The target is the phosphate import ATP-binding protein PstB from Neisseria meningitidis.

Target sequence: MSGINIKLNSGDSLLIRGPSGCGKTSLLRVLAGLWPFGSNGKVSRPPHQDILFLPQRPYTAQGSLRDAVCYPDIDKQHPELIEAMNTCRLGYLVDKLDKTDDWQHKLSPGELQRVAFVRALLSKPKIVLLDEATAALDEPAEAALYRALKQKLPDSIIISIGHRSTLNAFHNMRLDVGNVACG

Starting minibinder sequence: GEEERKKANEKFMKLIDKFMEKHGKELMAKMGFDDAFHFLELWSVFARAFEKGLEISKEKMFKKWRDMLSPENYEEAKRKFLEHEEEEKNQ

All structures and effects on binding described here are computed predictions, not measurements.

## Candidate 1: positions 37 and 40

Changing binder Phe37 to Ala and Leu40 to Ile, both in helix 2, is favored by the calculation over the starting design. Ala37 keeps the contact with target Phe53 but gives up Leu31. Ile40 stays against target Leu31 and Trp35 and trades target Phe37 for Ile51. Less bulk may let the helix settle differently, though neither edit is tested alone. This candidate becomes the current lead.

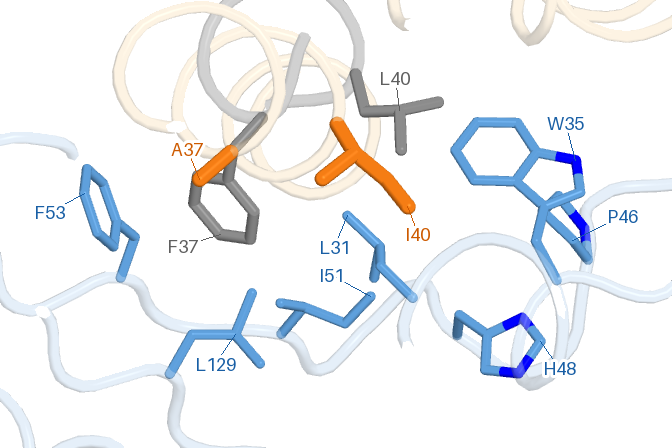
Binder Phe37 to Ala and Leu40 to Ile (old side chains gray, new orange), with target Leu31, Trp35, Ile51 and Phe53 in blue. Throughout, dashed lines are the polar contacts of just the one model drawn; a bond that most other predictions lack is treated as absent in the text.

## Candidate 2: position 21

Glu21 to Met, in binder helix 1, leaves the prediction essentially unchanged. Glutamate rests against target Phe37, and methionine reaches Pro36 and Pro46 as well. The wider nonpolar contact brings no evident benefit, so the edit is dropped.

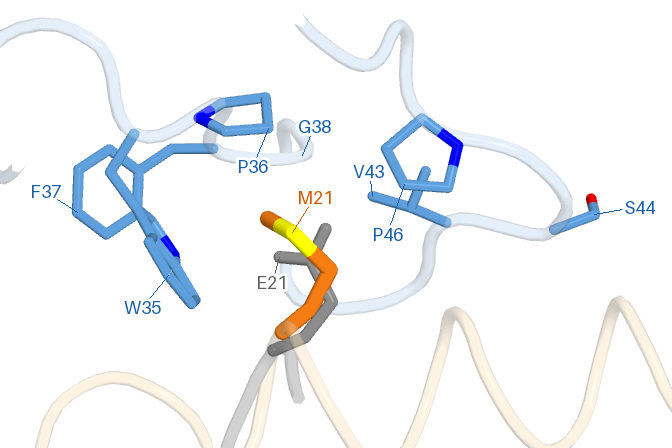
Binder Glu21 to Met beside target Pro36, Phe37 and Pro46.

## Candidate 3: positions 45 and 51

Val45 to Asn with Glu51 to Gln, in binder helix 2, is disfavored. In the current lead, Val45 lies against target Asp73 and Glu51 forms a salt bridge with target Arg45. The edited complex cannot be modelled reliably, so lost packing and lost charge pairing are only possible causes. Neither edit is kept.

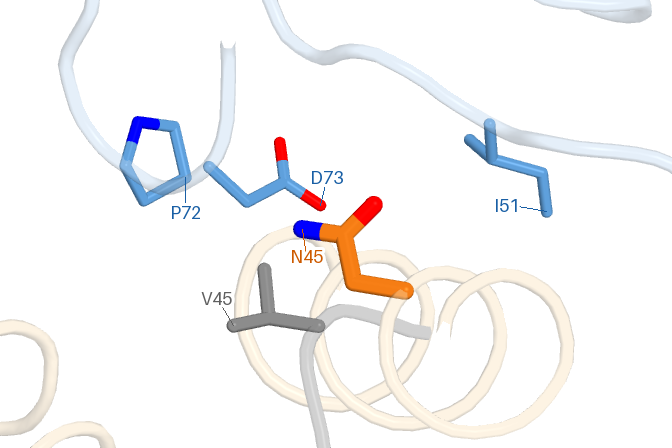
Binder Val45 to Asn near target Ile51, Pro72 and Asp73.

## Candidate 4: positions 41 and 68

Binder Glu41 to Ile in helix 2, paired with Met68 to Glu in helix 3, is strongly disfavored by the calculation. Beforehand, Glu41 touches target Leu52, and Met68 sits against target Tyr59 and Tyr71. No dependable arrangement emerges afterward. A charge against those aromatic rings could be costly, but either edit may be responsible, and the current lead stands.

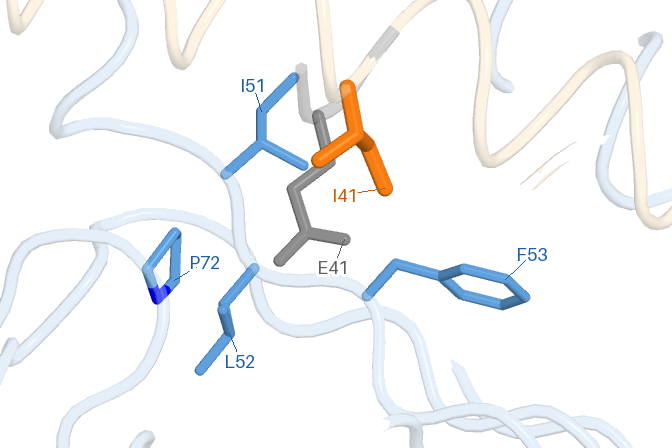
Binder Glu41 to Ile with target Ile51, Leu52, Phe53 and Pro72.

## Candidate 5: position 43

For Trp43 to Tyr in binder helix 2, the calculation is favorable. The smaller ring retains target Trp35 and exchanges Pro46 for Gln49, while binder Glu41 gains a hydrogen bond to the backbone of target Phe53. Tyrosine may preserve aromatic packing while letting the helix sit better against that target strand. The edit joins the current lead.

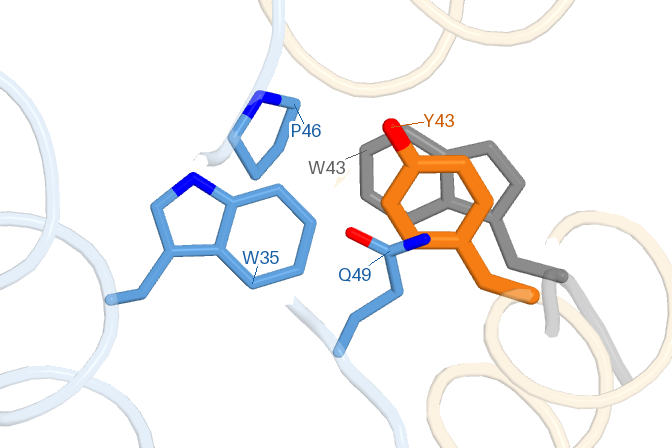
Binder Trp43 to Tyr among target Trp35, Pro46 and Gln49.

## Candidate 6: positions 13 and 41

Binder Met13 to Ala, in helix 1, together with Glu41 to Asp is heavily disfavored. Met13 only grazes target Arg45, whereas Glu41 lies against target Leu52 and Phe53 and hydrogen bonds to the latter's backbone. The shorter aspartate may fail to reproduce that geometry, but the edits are not separated and no trustworthy complex results. Both are discarded.

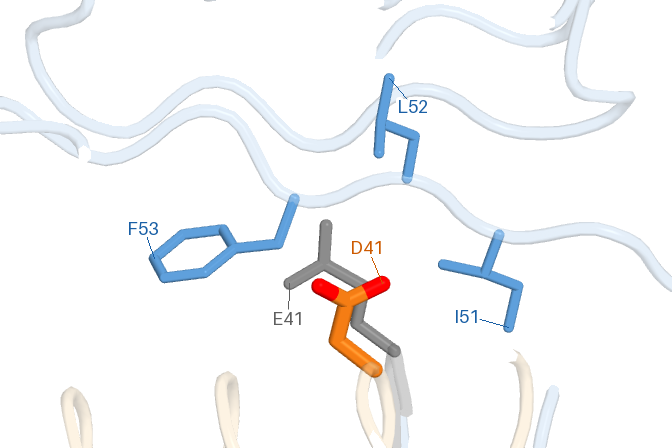
Binder Glu41 to Asp beside target Ile51, Leu52 and Phe53.

## Candidate 7: position 41

On its own, binder Glu41 to Leu is strongly disfavored, and the binder can no longer be placed with confidence. A leucine side chain offers packing but cannot replace the hydrogen bond to the backbone of target Phe53. This suggests that the strand needs a polar partner here. The current lead keeps Glu41.

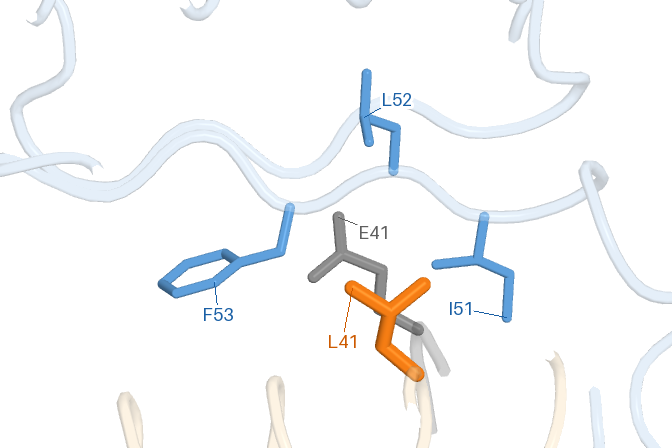
Binder Glu41 to Leu beside target Ile51, Leu52 and Phe53.

## Candidate 8: position 48

Arg48 to His, in binder helix 2, is disfavored by a wide margin. Arginine forms salt bridges with target Asp50 and Asp73. Histidine is shorter and mostly uncharged, so it probably cannot serve these acidic residues, although the new model is too uncertain to show this. Arg48 stays.

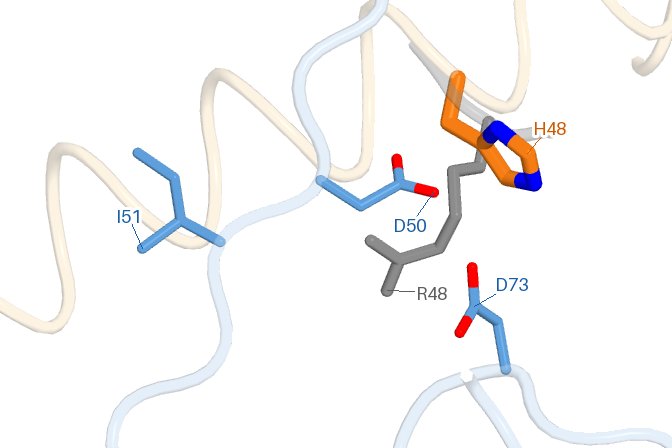
Binder Arg48 to His with target Asp50, Ile51 and Asp73.

## Candidate 9: positions 41 and 64

Combining binder Glu41 to Ser with Lys64 to Leu, in helix 3, is favored by the calculation. Ser41 hydrogen bonds to the target backbone at Ile51 instead of Phe53. Leu64 loses lysine's hydrogen bond to the backbone of target Pro72 but lies against both Pro72 and Tyr71. Elsewhere, binder Asp34 gains a salt bridge with target Lys24, and binder Asp17 loses one with target Arg45. The benefit cannot be assigned to either edit, and both enter the current lead.

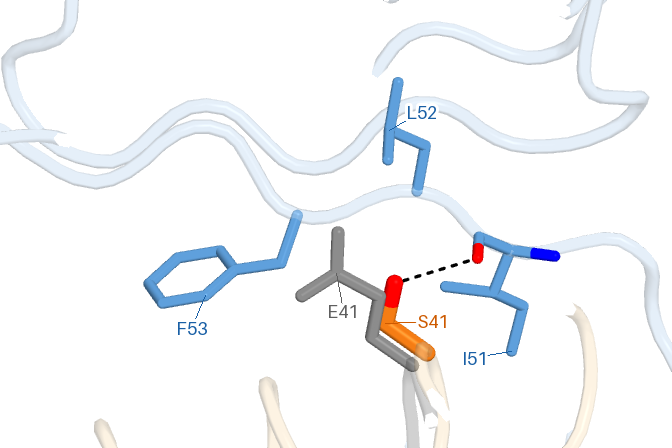
Binder Glu41 to Ser beside target Ile51, Leu52 and Phe53.

## Candidate 10: position 43

Binder Tyr43 to Val comes out disfavored. Tyrosine contacts target Phe37 in the current lead, while valine touches target Trp35 instead, and binder Lys25 and Met28 lose their hold on that tryptophan. An aromatic ring here may therefore help to position helix 1 too. Tyr43 is retained.

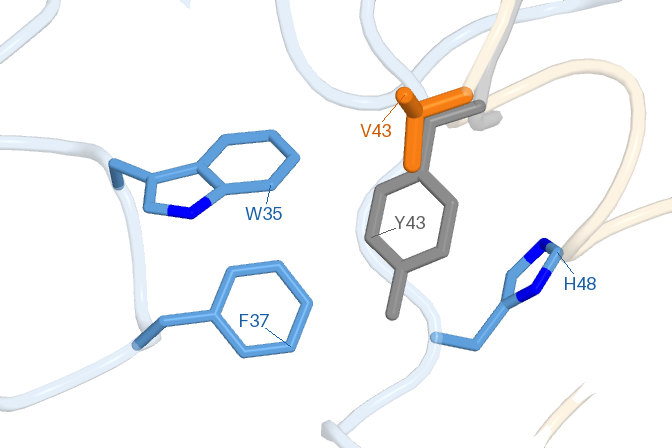
Binder Tyr43 to Val near target Trp35, Phe37 and His48.

## Candidate 11: position 17

Asp17 to Glu, in binder helix 1, is neither favored nor disfavored. Both side chains merely brush target Phe37 and Pro46, and glutamate adds only a glancing contact with Arg45. Lengthening such a peripheral side chain appears to matter little, and the current lead is unchanged.

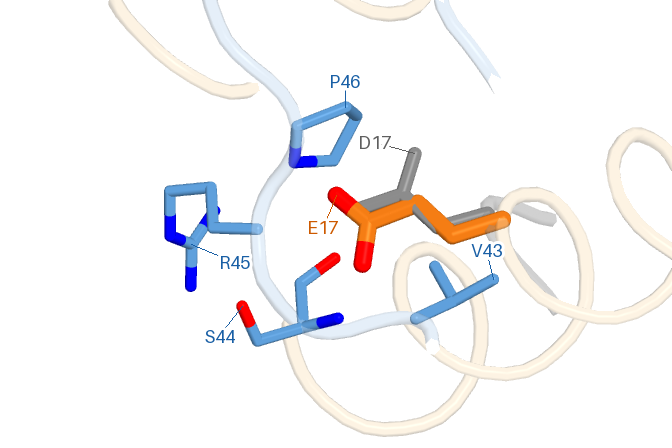
Binder Asp17 to Glu alongside target Val43, Ser44, Arg45 and Pro46.

## Candidate 12: position 34

Changing Asp34 to Ser in binder helix 2 is favored. Aspartate forms a salt bridge with target Lys24 but also sits close to the like charge of target Asp131. Serine makes only light contact with target Phe53. Binder Phe33 shifts from target Lys24 and Leu28 to Leu31 and Ile161, and binder His38 picks up target Pro55. Relief of repulsion and this repacking plausibly outweigh the lost salt bridge. Ser34 is carried forward.

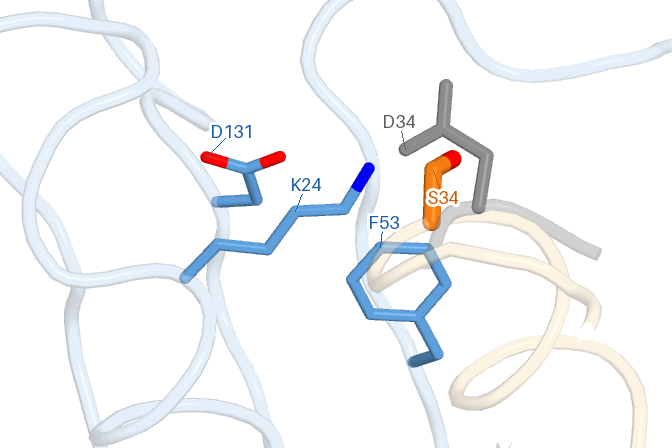
Binder Asp34 to Ser with target Lys24, Phe53 and Asp131.

## Candidate 13: positions 20 and 41

Binder Met20 to Tyr, in helix 1, plus Ser41 to His makes no appreciable difference to the calculation. Tyr20 meets target Trp35 and Phe37, as methionine does. Ser41 now bonds to the backbone of target Ile51 and Phe53; histidine keeps the Phe53 bond and rests against Leu52 and Phe53. Both positions seem to retain their roles, and neither edit is adopted.

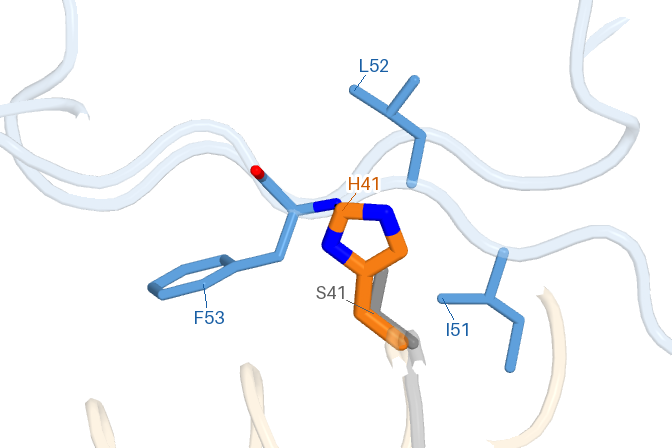
Binder Ser41 to His beside target Ile51, Leu52 and Phe53.

## Candidate 14: positions 54 and 68

With binder Leu54 to Val and Met68 to Leu, the calculation favors the new design. Position 54 lies in a loop and has no consistent target contact before or after. Met68 touches only target Tyr71 in the current lead, whereas leucine also reaches Tyr59. Fuller packing on these rings is a plausible cause, though the loop edit may contribute. Both edits are kept.

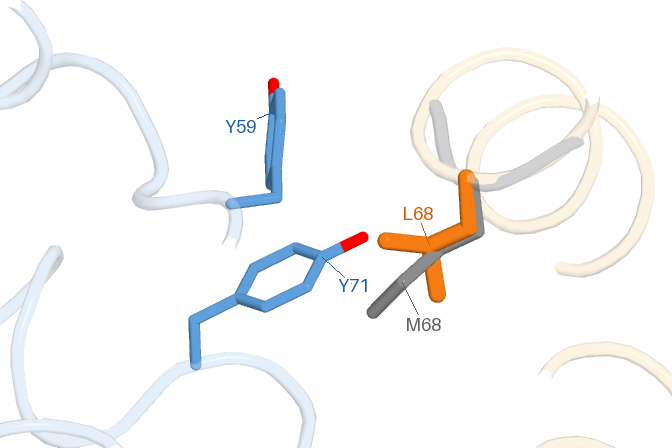
Binder Met68 to Leu against target Tyr59 and Tyr71.

## Candidate 15: positions 40 and 50

Ile40 to Glu with Phe50 to Val, in binder helix 2, is strongly disfavored. Ile40 nestles against target Trp35 and Ile51, while Phe50 scarcely reaches target Arg45. Burying a carboxylate in that nonpolar patch is the likelier problem, but the paired edits yield no reliable structure to confirm it. The current lead stands.

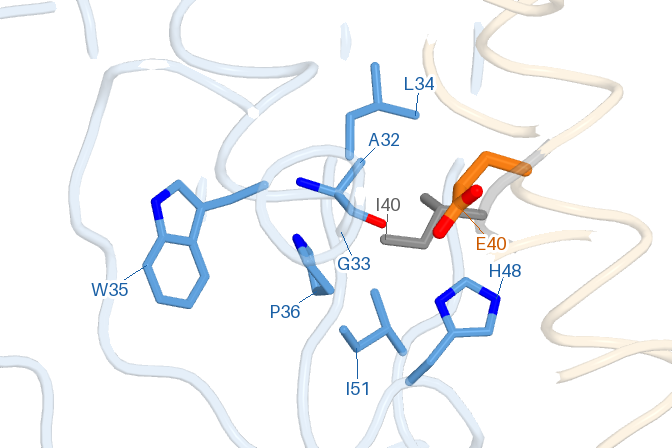
Binder Ile40 to Glu near target Leu34, Trp35, His48 and Ile51.

## The best design and what the target prefers

Candidate 14 is the best overall and is strongly favored over the start, with a confidently predicted interface. It carries Ser34, Ala37, Ile40, Ser41, Tyr43, Val54, Leu64 and Leu68.

Final sequence: GEEERKKANEKFMKLIDKFMEKHGKELMAKMGFSDAAHFISLYSVFARAFEKGVEISKEKMFKLWRDLLSPENYEEAKRKFLEHEEEEKNQ

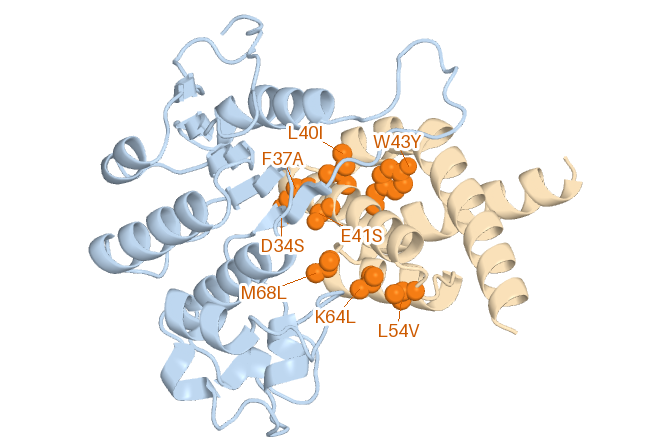
The final complex, with the target pale blue, the binder pale orange and side chains that differ from the start as orange spheres.

The predictions favor a binder whose helix 2 combines nonpolar packing with well-placed polar groups. Binder Phe33, a small Ala37 and Ile40 cover target Leu31, Trp35, Ile51 and Phe53. At binder position 43, beside target Phe37, tyrosine is preferred to tryptophan or valine. Binder Ser41 and Ser44 hydrogen bond to the target backbone around Ile51, and binder Arg48 pairs with target Asp50 and Asp73. On the flanks, binder Met20 and Met28 meet target Trp35, while binder Leu64 and Leu68, each introduced alongside another edit, cover the patch formed by target Tyr59 and Tyr71.

The predictions argue against replacing binder Arg48 with histidine, placing aspartate at position 34 near target Asp131, or giving position 41 a side chain that cannot hydrogen bond to the target strand. Less certainly, because the evidence comes from paired edits, they also disfavor negative charge at the nonpolar binder positions 40 and 68.